# Fitting a minibinder to ribosomal protein uL6

The site on large ribosomal subunit protein uL6 from Alphaproteobacteria posed a mixed chemical problem. A binder had to cover nonpolar side chains on helices, satisfy the backbone of an exposed strand, and accommodate the charged residues around both.

Target sequence: MSRVGLNPVNIPEGVSLALSGNKLTAKGKLGELSLKFVDEIEPSIVGDQLVVKIVNDTLNSRKLWGTFRSLAGNLVKGVHEGFTRVLDINGVGYRAAIQGQSLVLQLGYSHEINFLIPMGLTIDCPTQTEIRITGADKQLVGSVAAKIRSFRPPEKFKGKGVKYREELIARKEGKKK

Starting minibinder, 66 residues: DEDSFYLDTGLYDENEEVVKKIREKLIEEYGKNGVPVWITEIYDDFAIVYVNYKGKQEIEILDLNQ

The two are predicted to dock like this:
Amino acid sequence: MSRVGLNPVNIPEGVSLALSGNKLTAKGKLGELSLKFVDEIEPSIVGDQLVVKIVNDTLNSRKLWGTFRSLAGNLVKGVHEGFTRVLDINGVGYRAAIQGQSLVLQLGYSHEINFLIPMGLTIDCPTQTEIRITGADKQLVGSVAAKIRSFRPPEKFKGKGVKYREELIARKEGKKK
Amino acid sequence: DEDSFYLDTGLYDENEEVVKKIREKLIEEYGKNGVPVWITEIYDDFAIVYVNYKGKQEIEILDLNQ
């Protein structure tokens, strides 16, 4: 029988974990974030490691274990060093700015886009064509970055739009729209 | 009316059946106004949501097979 809790999460210095009921709370230099566990999956803190265990070994529980192990690892990393995504804007007259609690985008539509910044994230614009999204929750940072990009994804031929900084705009030969 | 649950569906279409199911589960669990929730990921069997509950940032997984 394999041991439940394979692939423990190492807890770096500067991160504290606390369990209260079904909630694991991580505190680090970049903030505090909690993960609510389900009855099928049990976290425990053993020394400097967080162990995620299956309570009853079923196919569903094994799927949940992988997800919770990944989320637990990201929880620790998130409060320790954080997650950042950067978006670049290409296009004449396209720009982004922070106004209050909103990211305001001018992307060539007849109206501005006003995107309310979710609590738990920091969004800034180092330049009018750069959007930097930072937070402790990897999934939220990724989801918000994807939503912002979706307002005007990059065009294939001129590359106008909002793209991830690391995104390479692959030119697709032989396919025209 | 008073069904003022606040849900951001992220990239997902609020009219999709899976999103409506997630909304129903969240309303059942939190039931109340002013609990902002963001759907961050949907898988076949579960969804991951971000919740600001009582001023605390929480991550929750919702089982879609119930």
């Amino acid at each position: 029988m394999s041991r439940v809790g394979l692939n423990p999460v190492n807890i770096p210095e500067g991160v504290s974990l606390a369990l209260s009921g079904n909630k694991l709370t991580a505190k680090g230099k970049l903030g505090e974030l909690s993960l609510k566990f389900v009855d099928e999956i049990e976290p425990s803190i053993v020394g400097d490691q967080l162990v995620v265990k299956i309570v009853n070994d079923t196919l569903n529980s094994r799927k949940l274990w992988g997800t919770f192990r990944s989320l637990a690892g990201n929880l620790v990393k998130g409060v320790h060093e954080g997650f950042t995504r950067v978006l670049d804007i290409n296009g004449v007259g396209y720009r982004a700015a922070i106004q209050g609690q909103s990211l305001v985008l001018q992307l060539g539509y007849s109206h501005e886009i006003n995107f309310l910044i979710p609590m738990g994230l920091t969004i800034d614009c180092p330049t009018q064509t750069e959007i930097r999204i930072t937070g402790a929750d990897k999934q939220l940072v990724g989801s918000v970055a994807a939503k912002i990009r979706s307002f005007r994804p990059p065009e294939k031929f001129k590359g106008k739009g909002v793209k991830y900084r690391e995104e390479l705009i692959a030119r697709k030969e032989g396919k025209k729209k | 009316d008073e069904d003022s649950f606040y849900l951001d569906t992220g990239l997902y279409d609020e009219n999709e059946e899976v999103v409506k199911k997630i909304r129903e589960k969240l309303i059942e669990e939190y039931g109340k106004n002013g609990v902002p929730v963001w759907i961050t990921e949907i898988y076949d069997d579960f969804a991951i949501v971000y919740v600001n509950y009582k001023g605390k940032q929480e991550i929750e997984i919702l089982d879609l097979n119930q």

All structures here were predicted, and each binding outcome was computed from them rather than measured.

In the starting model, binder Trp38 lay among target Phe115, Pro118, Leu140 and Val144, while the binder's fourth strand paired with target Ser34 and Lys36. Each candidate was made by editing the parent, meaning the best binder so far.

## The pairing strand and its surroundings

Editing glutamine 57 to phenylalanine sent computed binding far down. Binder Gln57 had shared a backbone hydrogen bond with target Ser34. Phenylalanine could in principle keep that bond, so its bulky ring may have been the difficulty, but the candidate had no reliable placement in which to check.

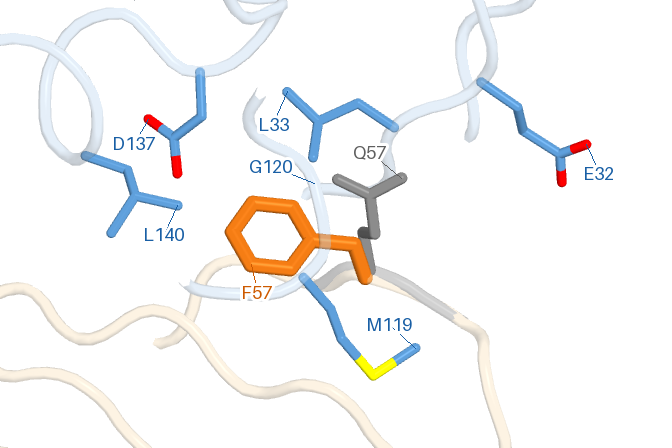
Glutamine 57 to phenylalanine, overlaid on the parent's pose near target Glu32, Leu33 and Met119, with the old side chain gray, the new one orange and target residues blue. These views use one predicted model apiece and draw its polar contacts as dashes; only those that persist from model to model count as bonds in the text.

The next candidate changed glutamate 58 to aspartate and isoleucine 61 to tryptophan, and predicted affinity was much lower. In the parent, Glu58 formed a salt bridge with target Lys23, and Ile61 rested against target Thr67, Phe68 and Leu71. A shortened acid or an oversized ring could have been responsible; no dependable complex emerged, and the two effects could not be separated.

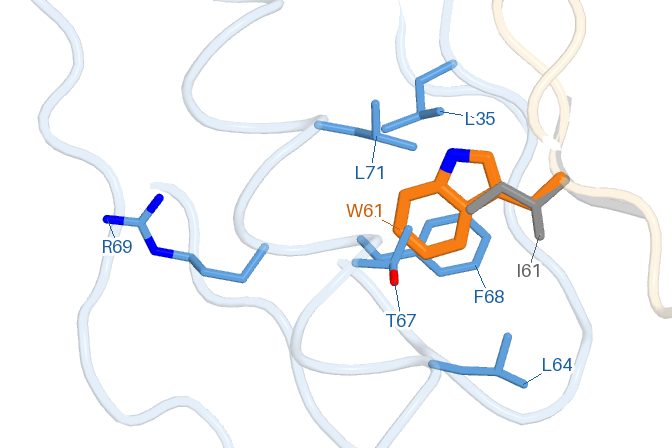
Isoleucine 61 to tryptophan, overlaid on the parent's pose near target Thr67, Phe68 and Leu71.

Changing isoleucine 39 to lysine was predicted to be very harmful. Binder Ile39 had only grazed target Ser143, so lost contact hardly explained why the model could no longer dock the binder with confidence. The branched, nonpolar side chain may have supported the binder's own fold.

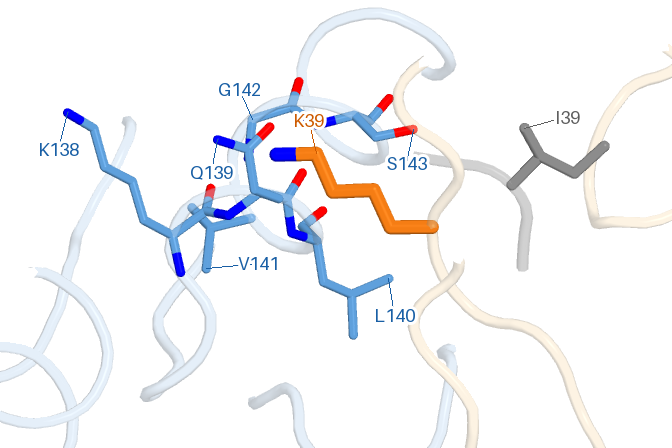
Isoleucine 39 to lysine, overlaid on the parent's pose near target Gln139, Leu140 and Ser143.

With aspartate 63 changed to lysine, computed binding went up sharply. Binder Asp63 had no lasting partner, whereas the lysine lay against target Val38 and formed a salt bridge with target Glu40. Reversing the charge probably turned repulsion into attraction and added some nonpolar contact. This candidate became the parent.

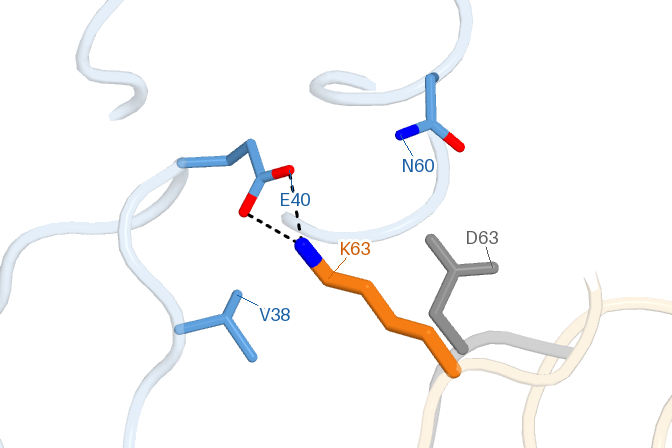
Aspartate 63 to lysine, beside target Val38, Glu40 and Asn60.

When leucine 11 to tyrosine was combined with isoleucine 59 to leucine, the modelled interface deteriorated severely. Binder Leu11 had covered target Ala146 and Lys147. Binder Ile59 had touched target Leu33, Leu35 and Asp137 while pairing with the target's backbone. Both patches may have been disturbed, though the new pose was too uncertain to interpret.

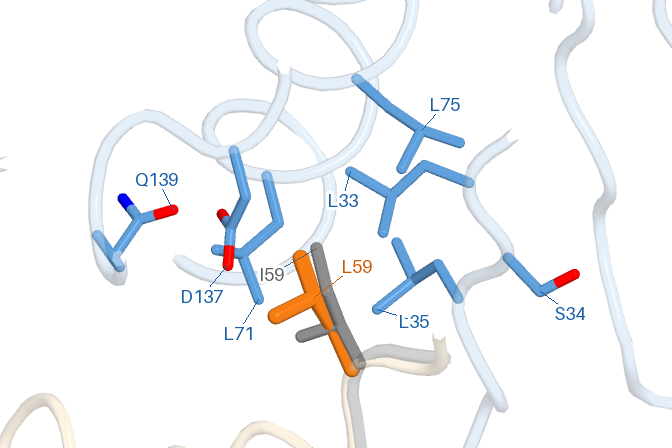
Isoleucine 59 to leucine, among target Leu33, Leu35, Leu71 and Asp137.

## The sheet and the adjoining loop

Tyrosine 50 to serine was predicted to be harmless, with no clear gain. Binder Tyr50 had hydrogen-bonded to the backbone of target Met119 and leaned on target Asp137 and Leu140. Serine kept only the Leu140 contact, and the salt bridge from binder Asp8 to target Lys147 also disappeared. The lost interactions appeared dispensable, but the parent kept its tyrosine.

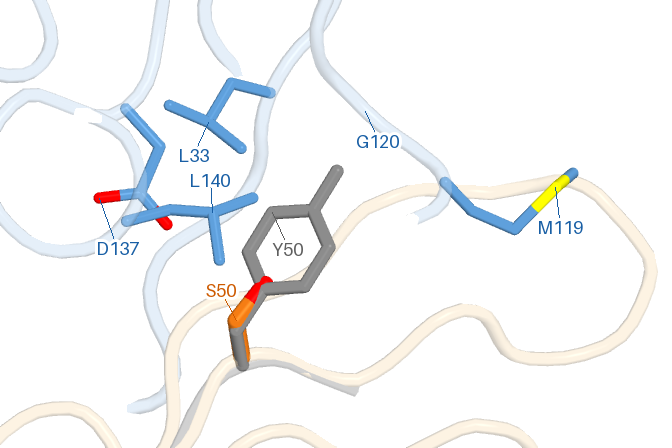
Tyrosine 50 to serine, near target Met119, Asp137 and Leu140.

Predicted affinity was far lower after editing isoleucine 39 to arginine along with glutamate 58 to aspartate. In the parent, Ile39 brushed target Ser143, while Glu58 engaged target Lys23 and Ser34. The candidate gave no trustworthy pose. Its result echoed the earlier positive charge at position 39, although the aspartate, never tried alone, may have contributed.

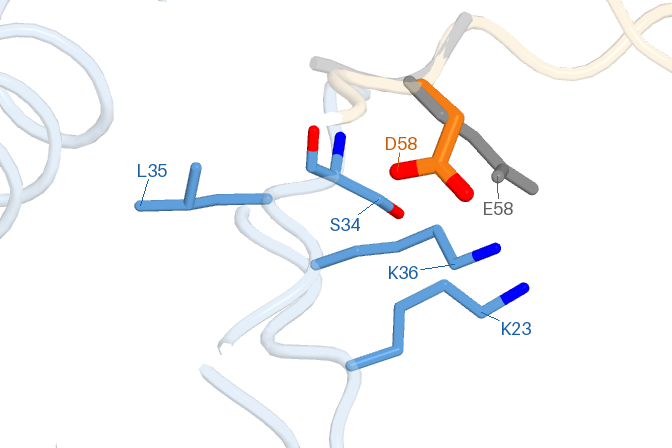
Glutamate 58 to aspartate, overlaid on the parent's pose near target Lys23, Ser34 and Lys36.

Leucine 11 to tyrosine, this time alone, brought computed binding down. The tyrosine still touched target Ala146 but no longer Lys147, and binder Asp8 and Glu58 lost their contacts with target Lys147 and Ser34, respectively. Leucine apparently fitted this helix surface better than a ring did. The milder decline suggested that isoleucine 59 to leucine had added harm in the earlier pair.

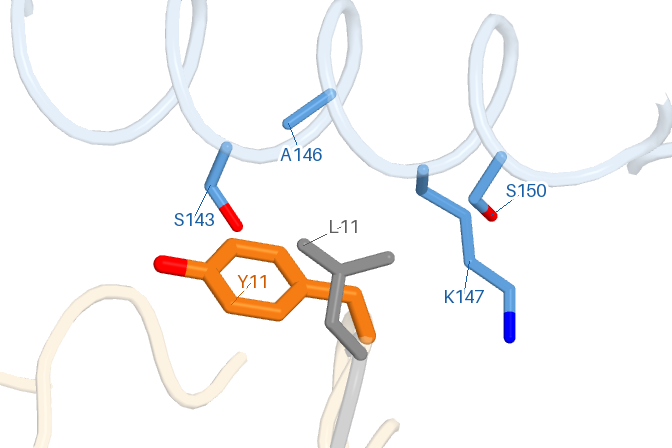
Leucine 11 to tyrosine, beside target Ala146, Lys147 and Ser150.

On changing proline 36 to serine, the modelled interface improved. Neither residue held a steady contact with the target. Elsewhere, binder Ile61 gained a backbone hydrogen bond with target Lys36 and contact with target Phe37, and binder Tyr6 reached target Leu116. Salt bridges from binder Lys56 and Glu60 to target Glu32 and Lys36 were lost. Removing a proline from a strand may have let the sheet settle more favorably. Ser36 was carried forward.

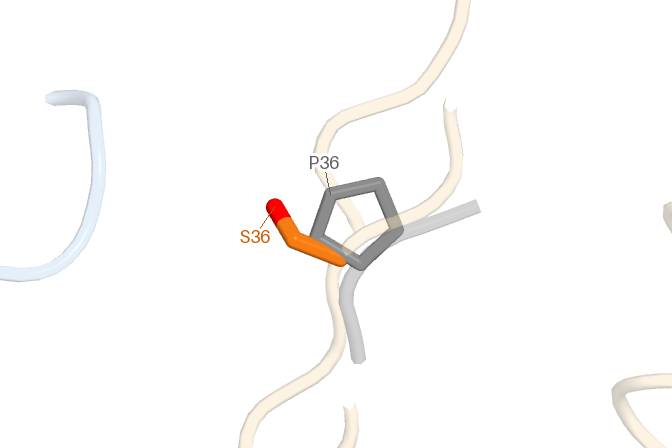
Proline 36 to serine, with no target residue close enough to be drawn.

Tyrosine 6 to phenylalanine left predicted affinity about the same. Without its hydroxyl, the ring no longer stayed against target Leu116, which suggested that this contact contributed little. The edit was not kept.

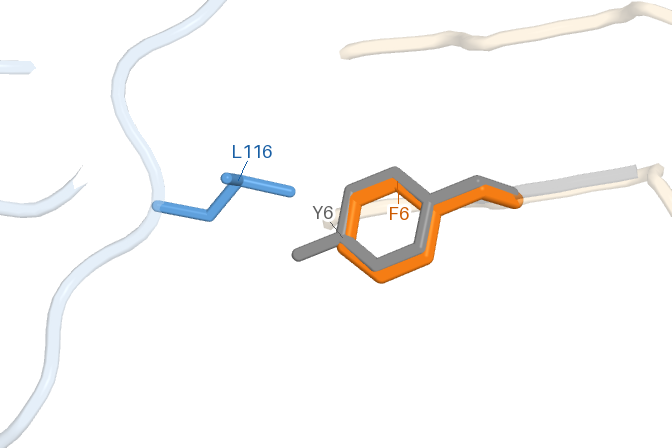
Tyrosine 6 to phenylalanine, near target Leu116.

Editing alanine 47 to valine was predicted to be harmful. Neither side chain engaged the target consistently, yet binder Glu29 lost its salt bridge with target Lys36, and binder Tyr6 and Phe46 parted from target Leu116 and Lys63. The extra bulk may have shifted packing within the binder.

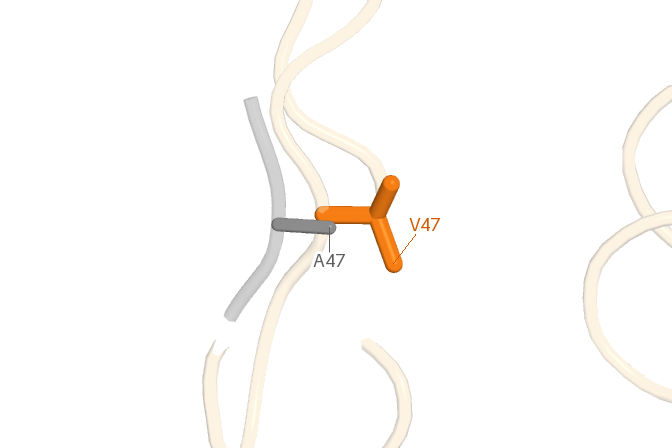
Alanine 47 to valine, with no target residue near enough to appear.

## The rim of the interface

After lysine 63 was changed to glycine, computed binding went down. The contact with target Val38 and the salt bridge to target Glu40 both vanished, and binder Ile61 and Tyr6 slipped from target Val38 and Leu116. This supported a direct contribution from lysine beyond the removal of an acid, although glycine might also have loosened the strand.

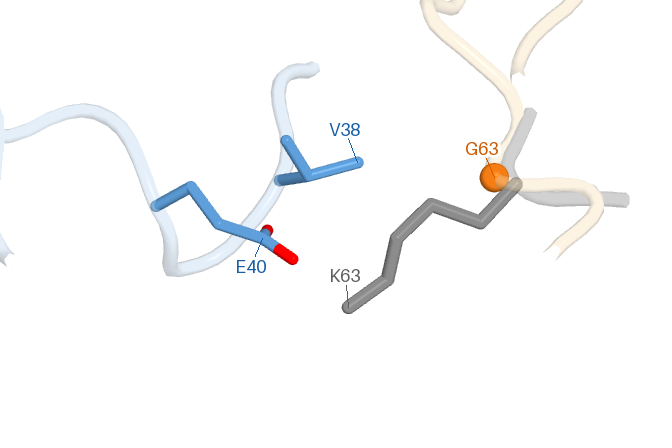
Lysine 63 to glycine, beside target Val38 and Glu40.

With phenylalanine 46 edited to tyrosine, computed binding held level. The ring stayed on target Leu64 and Thr67 and gained a hydrogen bond to the latter, but left target Lys63. Binder Tyr6 also lost target Leu116. The new bond seemed to offer no net advantage, and Phe46 remained.

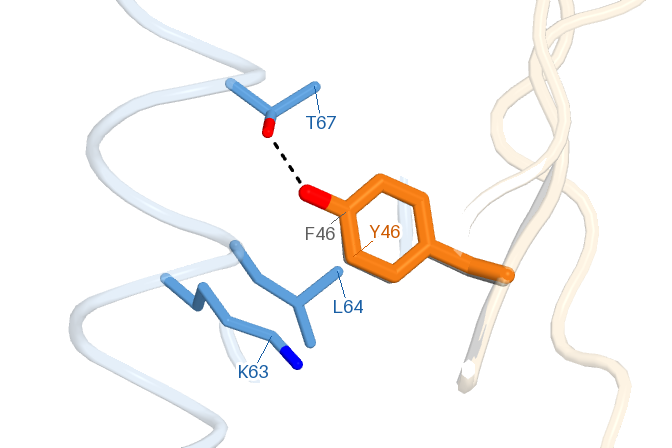
Phenylalanine 46 to tyrosine, near target Lys63, Leu64 and Thr67.

A candidate pairing leucine 11 to glycine with glutamate 41 to aspartate had lower predicted affinity. Glycine gave up the contacts with target Ala146 and Lys147, and neighboring binder Gly10 lost its backbone hydrogen bond to that lysine. Binder Asp41 hydrogen-bonded to target Gln139, which the glutamate had only skimmed, while binder Thr40 and Tyr6 lost target Leu140 and Leu116. Removing the leucine was a plausible cause, but it was not isolated.

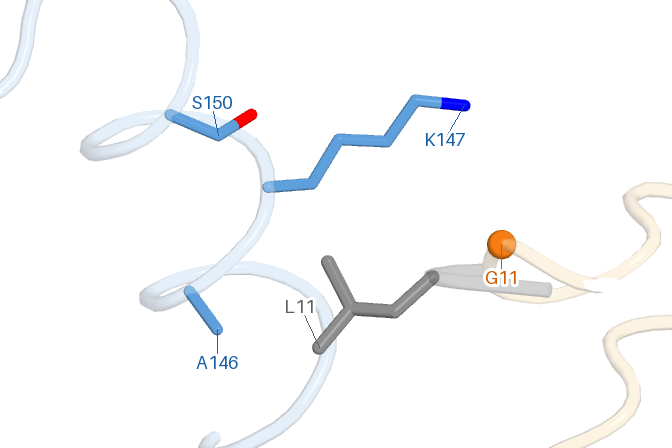
Leucine 11 to glycine, beside target Ala146, Lys147 and Ser150.

Together, aspartate 8 to glutamine and glutamate 58 to isoleucine were predicted to be helpful. Binder Gln8 exchanged the salt bridge with target Lys147 for a hydrogen bond to the backbone of target Leu116. Binder Ile58 made only glancing contacts and lacked the bridge to target Lys23. Binder Ser36 reached target Met119, and binder Gln57 bonded to the backbone of target Glu32, while binder Thr40 and Tyr50 shed some packing. The new hydrogen bonds or isoleucine's preference for strands may have helped, but neither edit could be credited alone. Both entered the parent.

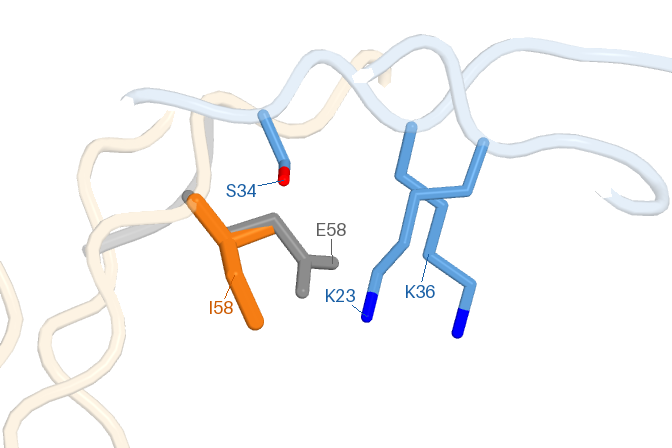
Glutamate 58 to isoleucine, near target Lys23, Ser34 and Lys36.

Aspartate 45 to threonine left computed binding essentially unchanged. The parent's Asp45 had scarcely reached target Asn60 and Lys63, whereas threonine hydrogen-bonded to that asparagine. Binder Tyr43 and Gln57 also met target Lys63 and Leu33. These additions were perhaps too exposed to matter, and the edit was not retained.

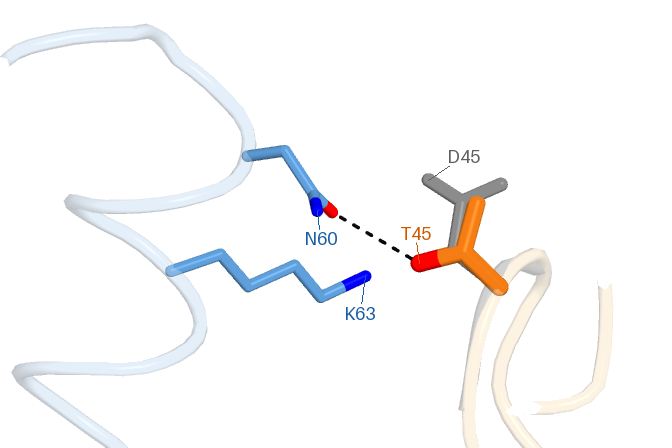
Aspartate 45 to threonine, near target Asn60 and Lys63.

## The interface as a whole

The best candidate carried aspartate 8 to glutamine, proline 36 to serine, glutamate 58 to isoleucine and aspartate 63 to lysine. Its predicted affinity was far higher than the starting design's, and its interface was modelled with confidence.

Final sequence: DEDSFYLQTGLYDENEEVVKKIREKLIEEYGKNGVSVWITEIYDDFAIVYVNYKGKQIIEILKLNQ

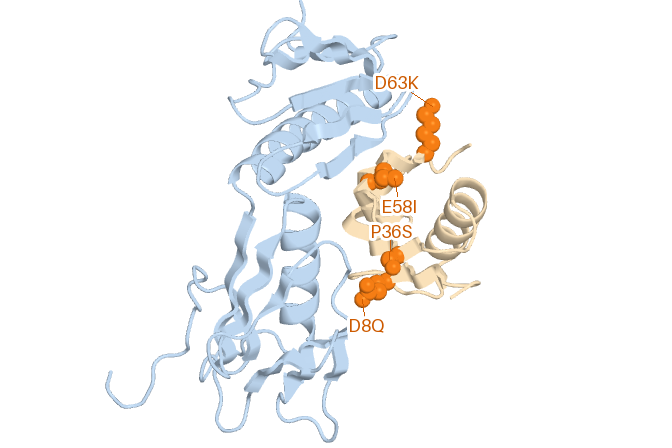
The final complex, with the target pale blue, the binder pale orange and side chains that differ from the start as orange spheres.

The predictions favored a binder whose Gln57, Ile59 and Ile61 paired with the backbone of target Ser34 and Lys36, with the two isoleucines covering the nonpolar patch around target Leu35, Phe68 and Leu71. They also favored lysine at binder position 63 facing target Glu40, leucine at 11 against target Ala146 and Lys147, serine over proline at 36, and binder Gln8 together with Ile58. Binder Trp38 remained broadly packed in the final model, though it was never varied. Binder positions 6 and 46 accepted phenylalanine or tyrosine, 45 accepted threonine, and 50 accepted serine.

The models disfavored phenylalanine at binder position 57, tyrosine at 11, positive charge at 39, valine at 47, and aspartate or glycine at 63. Binder Gly11, Asp41, Asp58, Leu59 and Trp61 appeared only in unfavorable pairs, so those warnings were less certain. An extra hydrogen bond at the rim was not in itself enough to raise predicted affinity.